# Designing a minibinder for a Lactobacillus glucose transporter subunit

The starting design is a helical minibinder of 69 residues, and its target is PTS glucose transporter subunit IIA from Lactobacillus. All structures and binding outcomes here are computed, not measured.

Target sequence: MMNLFKKLLNKSNSLDIKNNEIITPLAGKIVNLETVSDPLFAQQIMGKTIAIKTNKISDIVNAPITGKIKALYPTGHAFGIESDSGLEVLVHIGIDTVNAKGKGFKILEHNQGERVKAGTPMVKVDFGKLSKTYDMLVFVVITKNIASKVEFKSLTEVEDNQIISI

Starting design: MSAFELVVEYVRRAAARLSEGGELFGGNISEEDLFKFFKKYVLEDEYPKLAEAIREAVEEMRRRREERQ

In silico complex, binder last:
């Protein structure tokens, strides 16, 4: 009762993320990029980046910003969203997971070009299965920034739907 | 746009950042390094197209650098 009522009362707040605000796509611990073995990840070659590690065996990876789905890989390992302000955020799930060819990924009811709100479920991921073969760090990358220069907060861990941008 | 086309856009932006920062033509980052990194985002049958996209992006940055001189 209270959870449903609270959910209805908070509906616009959880969906009222500003164009320049980024929420975490999943809960987990923030991993220092310097511990990632690929030096180009450490250099943040695609843009400002955080890496998130979950301890869950399975979880849903959510849209980090409100906007249009600019890319949604059919393998489910990556998707990108562009806001109306021109902010682009890419979520990349695991290292080399394109080679899983969709195994362990289930794209939830979305199509390329569709508008989504921050927090919308995007991909269901079997971290337990995939982690037997792959390093399952989840990368959140600002692939195109805006004039106000969105940054990530200095955090060590994140909870569901937490705002991670400044 | 396809997912591969978005990766091509990312390659172009990375090349521009590295060119502007001096890493691309200052000897620190090669086309081979870019390929090793970006192949993580594409399927194996897309590797030839990725290599071509990287070469084209680097050549475009070289052309722009030469025009400024």

The binder's first helix lays Ala3, Leu6, Val7 and Tyr10 across target Lys70, Ala71, Tyr73, Met46 and Leu90, while its Arg13 forms a salt bridge with target Glu88. From the second helix, Phe37, Phe38 and Tyr41 gather around target Met46. Each mutant is built from and compared with the working design, the best one so far.

## M1N and K39L

Problem: Binder Met1 makes a backbone hydrogen bond to target Gln112, and binder Lys39 grazes target Val98. What do M1N and K39L do?

Solution: The pair is predicted to be strongly deleterious. No reliable pose emerges, and the modest original contacts do not explain why.

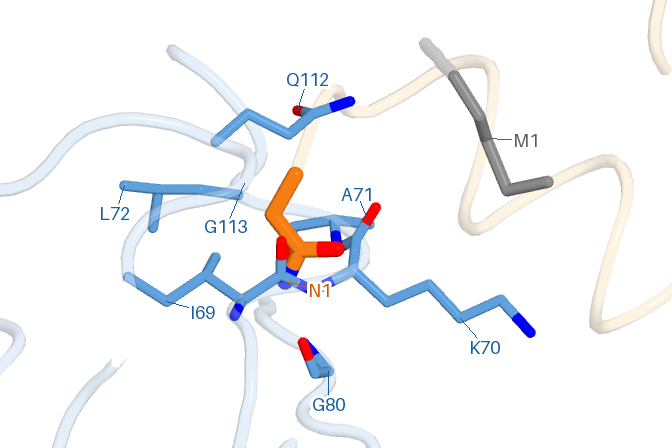
M1N overlaid on the earlier pose near target Lys70 and Gln112, with the old side chain gray, the new one orange and target residues blue. Only one of the repeated predictions is pictured each time, with dashes for its possible hydrogen bonds; a bond that most other predictions lack is treated as absent in the text.

## D33F and Y41G

Problem: Binder Asp33 brushes target Leu40. Binder Tyr41 rests on target Met46 and His92, with a backbone hydrogen bond to target Tyr73. How do D33F and Y41G fare?

Solution: The mutant ranks far worse and cannot be placed with confidence. Glycine may leave a cavity and loosen the helix, though D33F could contribute.

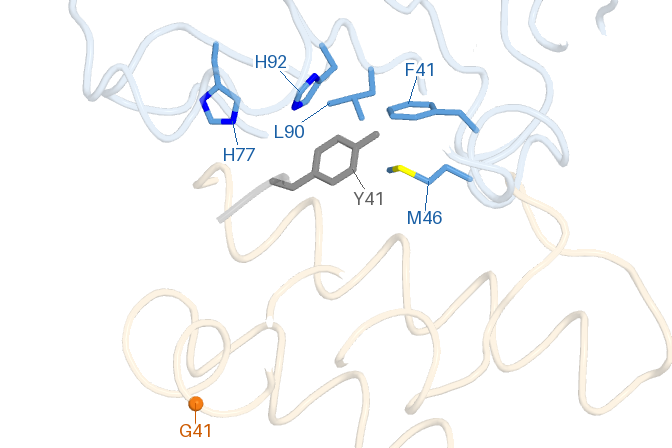
Y41G overlaid on the earlier pose near target Met46 and His92.

## K40I

Problem: Binder Lys40 lies against target Ile95 and forms a salt bridge with target Asp38. What follows from K40I?

Solution: The replacement is predicted to be neutral and is not kept. Isoleucine meets target Phe41 instead, so the salt bridge seems dispensable or compensated.

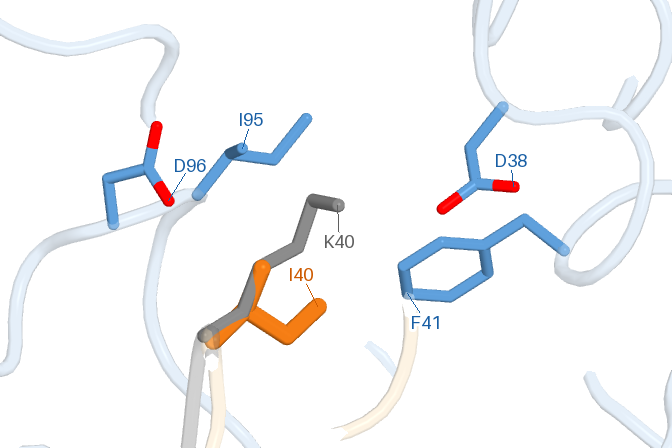
K40I beside target Asp38, Phe41 and Ile95.

## Y10L and K40G

Problem: Binder Tyr10 covers target Met46, Leu90 and Thr143, and binder Lys40 pairs with target Asp38. What do Y10L and K40G do?

Solution: They are predicted to strengthen binding, and this becomes the working design. Leu10 retains target Met46 and Thr143, Gly40 makes a backbone hydrogen bond to target His92, and binder Tyr41 reaches target Phe41. Smaller residues may allow a closer fit, but neither replacement is isolated.

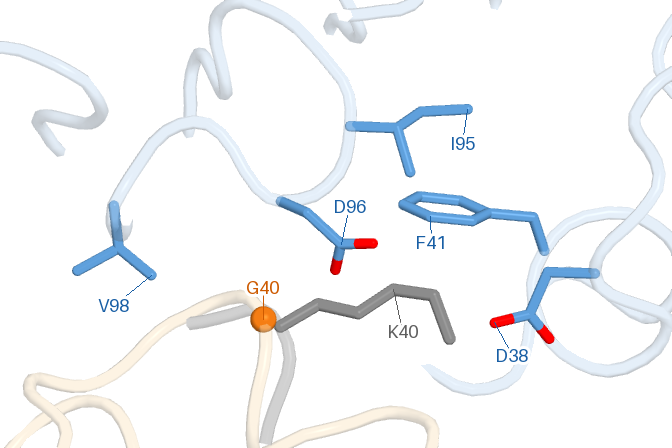
K40G beside target Asp38, Phe41 and Ile95.

## A14S

Problem: Binder Ala14 sits against target Ile45. How does A14S compare?

Solution: It ranks about the same and is set aside. Serine adds a hydrogen bond to the backbone of target Ile45, perhaps just repaying the cost of taking its hydroxyl out of water.

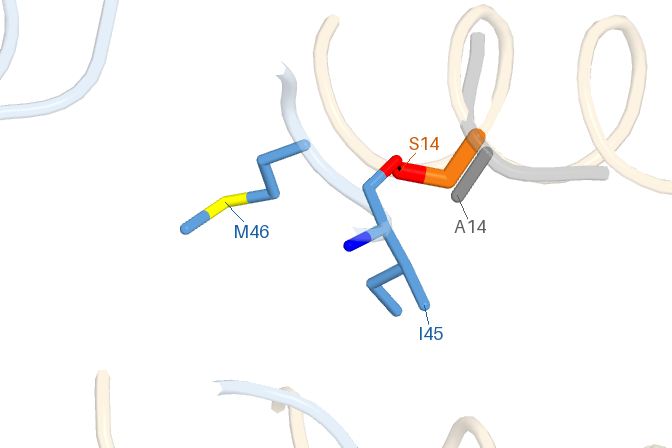
A14S beside target Ile45 and Met46.

## M1D, A3M, V7L and A14M

Problem: Binder Met1 contacts target Lys70 and Gln112, binder Ala3 and Val7 share target Tyr73, and binder Ala14 meets target Ile45. What comes of M1D, A3M, V7L and A14M?

Solution: The calculation disfavors the combination. Met3 extends to target Ala78 and Leu90, and Met14 keeps target Ile45, but Asp1 gives up methionine's contacts and Leu7 only skims target Tyr73. Binder Phe37 also loses target Phe41 and Ile45, suggesting that added bulk shifts the fit.

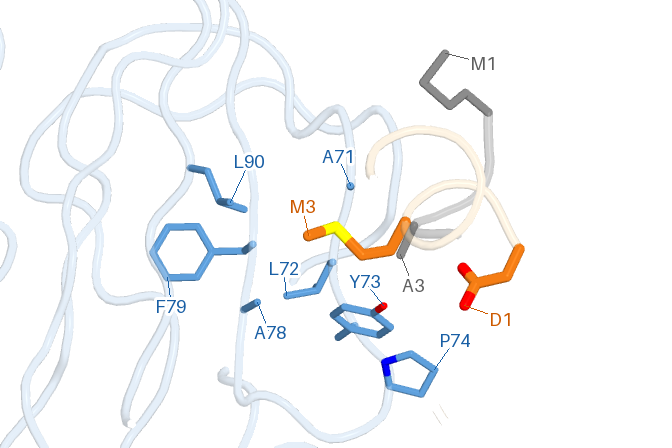
A3M and M1D near target Ala71, Tyr73 and Pro74.

## L10V and F37E

Problem: Binder Leu10 touches target Met46 and Thr143, while binder Phe37 spans target Asp38, Leu40, Phe41, Ile45 and Met46. What about L10V with F37E?

Solution: The mutant is expected to reduce affinity sharply and has no dependable pose. A carboxylate probably suits this greasy patch and its neighboring aspartate poorly, although the shorter valine may also matter.

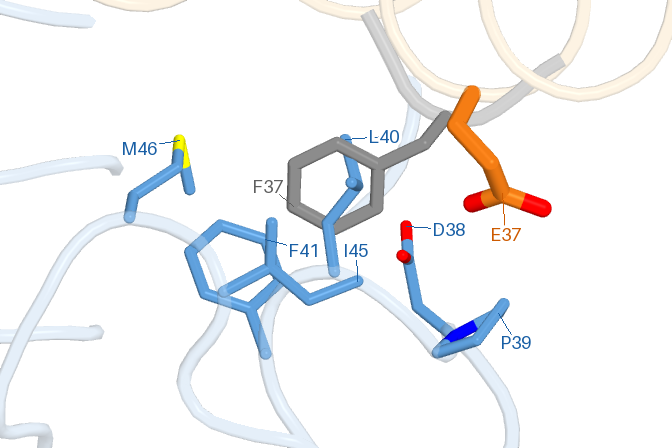
F37E near target Asp38, Leu40, Phe41 and Ile45.

## L10Q

Problem: Binder Leu10 lies on target Met46 and Thr143. What is the effect of L10Q alone?

Solution: It is predicted to weaken binding. Glutamine reaches the same partners, but binder Met1 loses target Lys70 and Gln112, and binder Leu6 loses target Ala71. A polar amide is probably costly against this largely nonpolar surface.

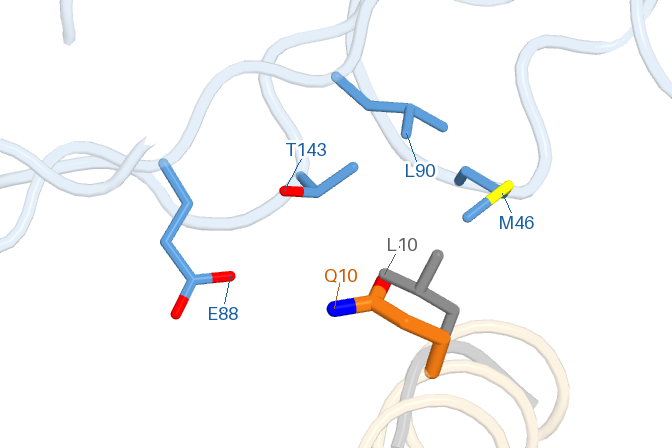
L10Q beside target Met46, Leu90 and Thr143.

## F37L

Problem: Binder Phe37 covers target Asp38, Leu40, Phe41, Ile45 and Met46. How does F37L fare?

Solution: The calculation shows no real preference, so phenylalanine stays. Leu37 settles on target Pro39, Leu40 and Ile45, and binder Phe38 and Tyr41 pick up target Leu40. An aromatic ring appears unnecessary here.

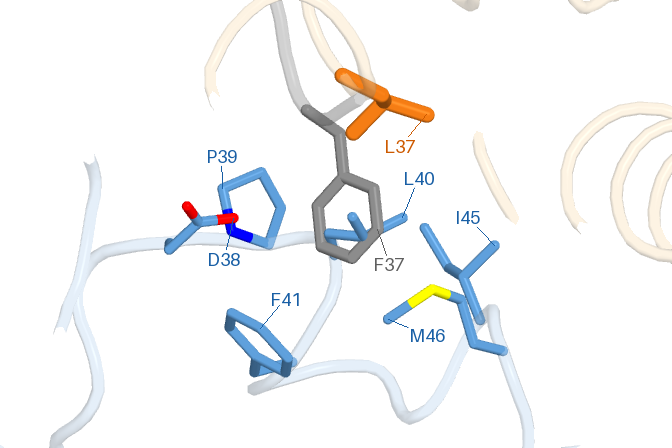
F37L among target Pro39, Leu40, Phe41 and Ile45.

## S2T, A3I, L6F and Y41M

Problem: Binder Ser2 grazes target Gln112, binder Ala3 meets target Ala71 and Tyr73, and binder Leu6 meets target Lys70 and Ala71. Binder Tyr41 contacts target Phe41, Met46, Tyr73, Leu90 and His92. What do S2T, A3I, L6F and Y41M do?

Solution: The set is predicted to be beneficial and becomes the working design. Thr2 changes little, Ile3 lies on target Leu72 and Tyr73, and Phe6 extends to target Glu88 and Leu90. Met41 retains target Met46, His92 and the backbone bond to Tyr73. Fuller coverage of the target's strands may help, though the credit cannot be divided.

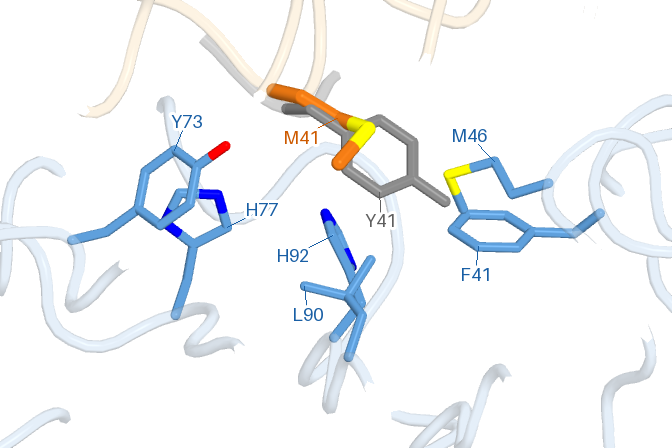
Y41M near target Met46, Tyr73 and His92.

## F37L and P48E

Problem: Binder Phe37 still covers the patch around target Leu40 and Ile45, while binder Pro48 has no lasting target contact. What happens with F37L and P48E?

Solution: The mutant ranks better and takes over as the working design. Leu37 meets target Pro39, Leu40 and Ile45, binder Phe38 and Met41 gain target Leu40, and Glu48 stays off the interface. Since F37L was neutral earlier, the gain may reflect its new surroundings or glutamate's better fit in the third helix.

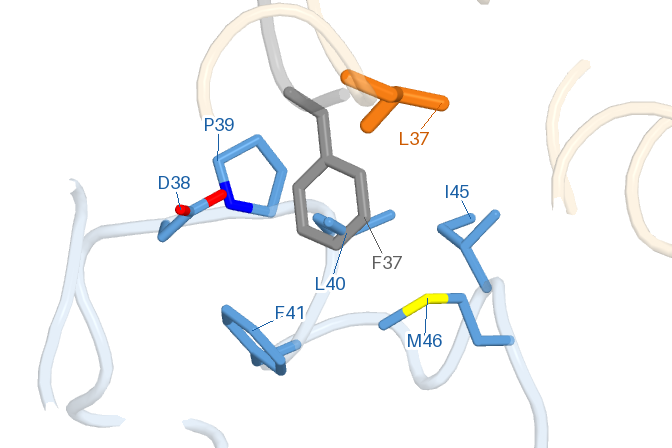
F37L near target Pro39, Leu40 and Ile45.

## A14S

Problem: Binder Ala14 now only brushes target Ile45. What does A14S do in this setting?

Solution: Again it is predicted to be neutral, and alanine stays. Serine touches target Ile45 and bonds to its backbone, so an extra hydrogen bond need not mean a better design.

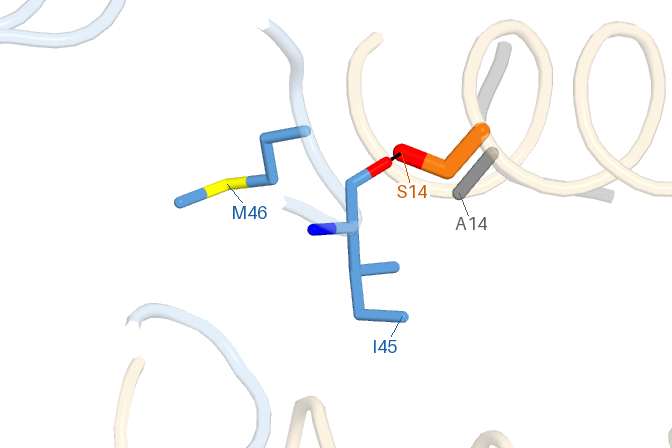
A14S next to target Ile45 and Met46.

## F25W and F38V

Problem: Binder Phe25 skims target Ile45, and binder Phe38 presses on target Leu40, Ile45 and Met46. How do F25W and F38V compare?

Solution: Together they are expected to reduce affinity. Trp25 rests on target Ile45 and hydrogen-bonds to target Gln43, but Val38 scarcely reaches target Leu40, and binder Met41 loses target His92. The lost packing probably outweighs the additions.

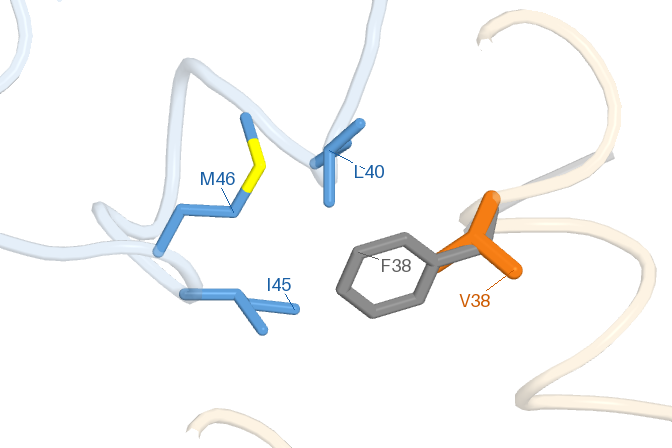
F38V beside target Leu40, Ile45 and Met46.

## R13K

Problem: Binder Arg13 pairs with target Glu88 and bonds to the backbone of target Thr143, close to the positive target Lys70 and Lys144. What does R13K do?

Solution: It ranks about level and is not adopted. Lysine preserves the salt bridge and hydrogen bond, shedding both the nearby like charges and the packing on target Lys144. Either cation seems to serve.

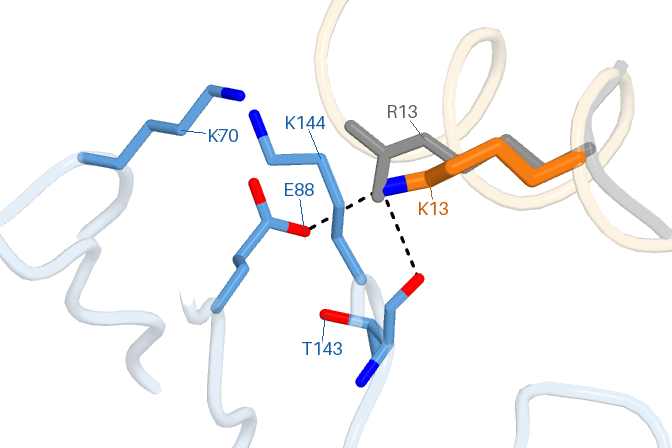
R13K among target Lys70, Glu88, Thr143 and Lys144.

## L43H

Problem: Binder Leu43, in a loop, touches target Val98 and Lys101. What follows from L43H?

Solution: Predicted binding is essentially unchanged, so leucine remains. Histidine keeps only target Lys101, suggesting that the contact with target Val98 contributes little.

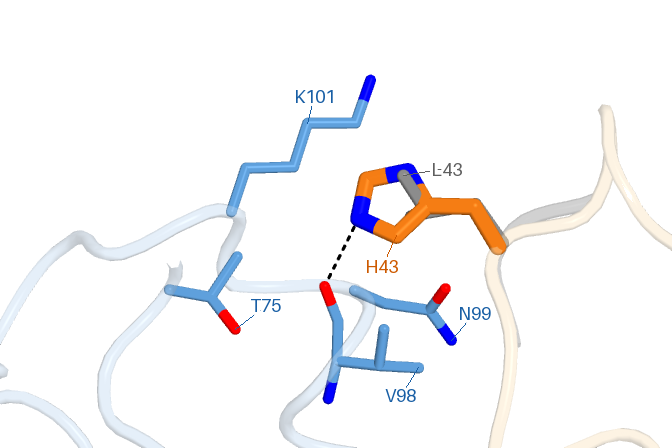
L43H near target Val98 and Lys101.

## L10N and R13K

Problem: Binder Leu10 rests on target Met46 and Thr143, and binder Arg13 engages target Glu88 and Thr143. How do L10N and R13K fare?

Solution: The pair is predicted to be deleterious, although both positions keep these partners. R13K alone was neutral in this design, which points to asparagine. Like glutamine, it probably brings too much polarity against target Met46.

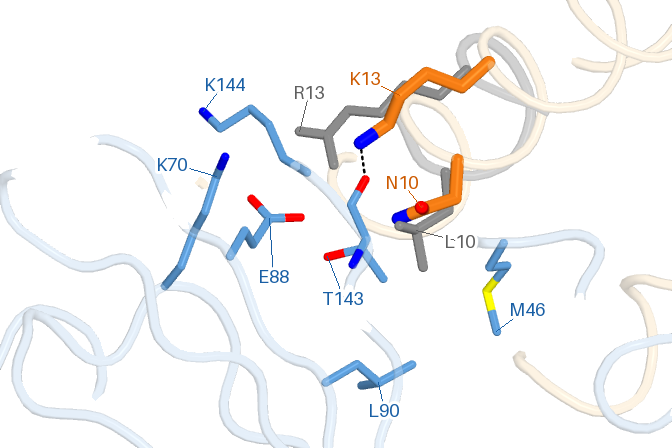
L10N and R13K near target Met46, Glu88 and Thr143.

## N28D, L37F, M41Y and A51S

Problem: Binder Leu37 touches target Pro39, Leu40 and Ile45, and binder Met41 touches target Leu40 and His92. Binder Asn28 and Ala51 have no persistent target contacts. What do N28D, L37F, M41Y and A51S do?

Solution: This mutant ranks worse. Both restored rings reach target Met46, and Tyr41 hydrogen-bonds to target His92, but binder Leu10 loses target Met46 and binder Ile3 loses target Leu72. The rings may crowd the first helix, or Asp28 and Ser51, still off the interface, may affect the fold.

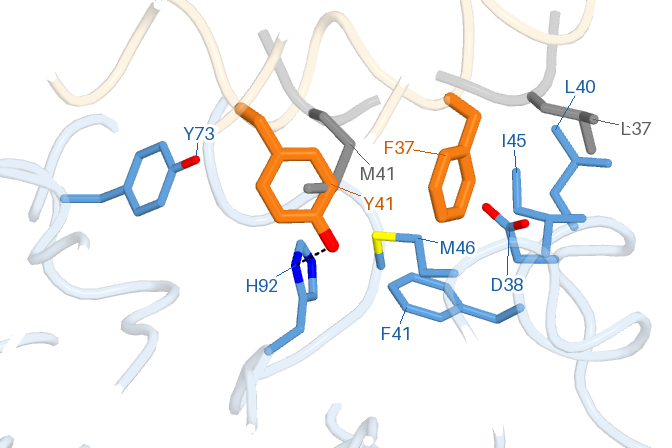
L37F and M41Y near target Leu40, Met46 and His92.

## E23R

Problem: Binder Glu23 sits in a loop without a stable target contact. What is the effect of E23R?

Solution: It is expected to enhance affinity and joins the working design. Arginine hydrogen-bonds to target Gln43, so its long donor side chain probably extends the interface, though the charge reversal may also help.

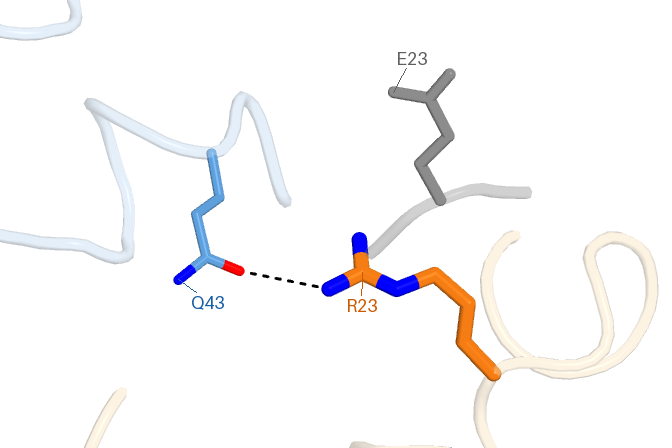
E23R near target Gln43, with the earlier binder overlaid on the new pose.

## F6Y, A14L, V42S and L43K

Problem: Binder Phe6 covers target Lys70, Ala71, Glu88 and Leu90, and binder Ala14 meets target Ile45. Binder Val42 grazes target Val98, which binder Leu43 rests on. What comes of F6Y, A14L, V42S and L43K?

Solution: The calculation strongly disfavors them and finds no trustworthy pose. A buried hydroxyl at position 6 or crowding at 14 is plausible, but no single cause can be assigned.

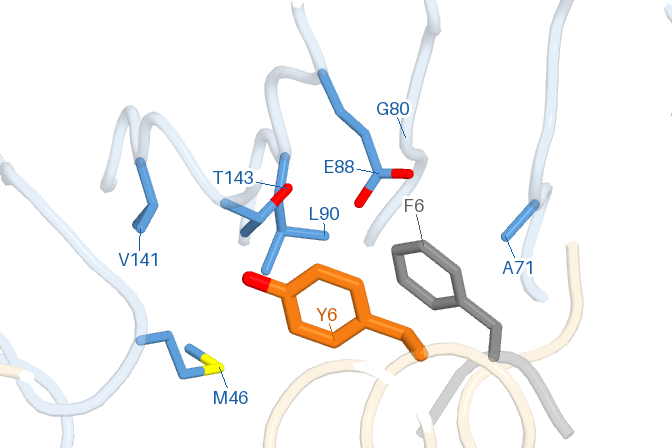
F6Y overlaid on the earlier pose near target Ala71, Glu88 and Leu90.

## What this target wants from a binder

The best design carries S2T, A3I, L6F, Y10L, E23R, F37L, K40G, Y41M and P48E. It ranks far better than the start, and its predicted interface is confident.

Final design: MTIFEFVVELVRRAAARLSEGGRLFGGNISEEDLFKLFKGMVLEDEYEKLAEAIREAVEEMRRRREERQ

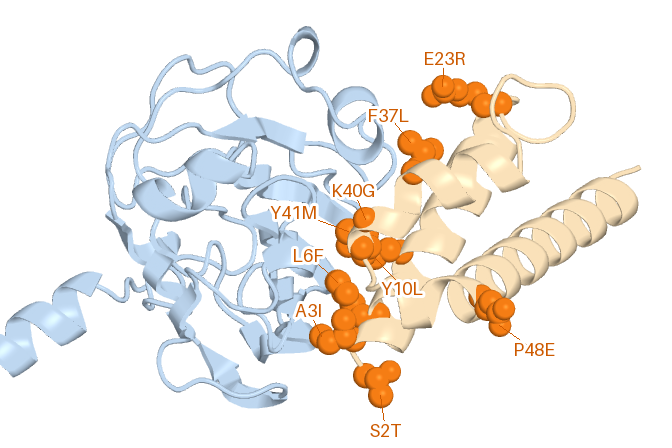
The final complex, with the target pale blue, the binder pale orange and side chains that differ from the start as orange spheres.

The predictions favor a nonpolar center built from both contacting helices. Binder Ile3 and Phe6 cover the target surface from Lys70 to Tyr73, and binder Leu10 meets target Met46 and Thr143. Binder Leu37, Phe38 and Met41 fill the patch around target Leu40, Ile45, Met46 and His92. Several of these residues arrived in groups, so their individual worth is uncertain.

At the rim, the predictions favor arginine at binder position 23 for target Gln43. They accept either arginine or lysine at 13 for target Glu88, and alanine or serine at 14. A salt bridge from binder position 40 appears unnecessary.

The clearest thing to avoid is a polar amide at binder position 10. With less certainty, because other replacements came along, the predictions also disfavor a negative charge at 37, small residues at 38 or 41, bulk at 14 and loss of the binder's Met1.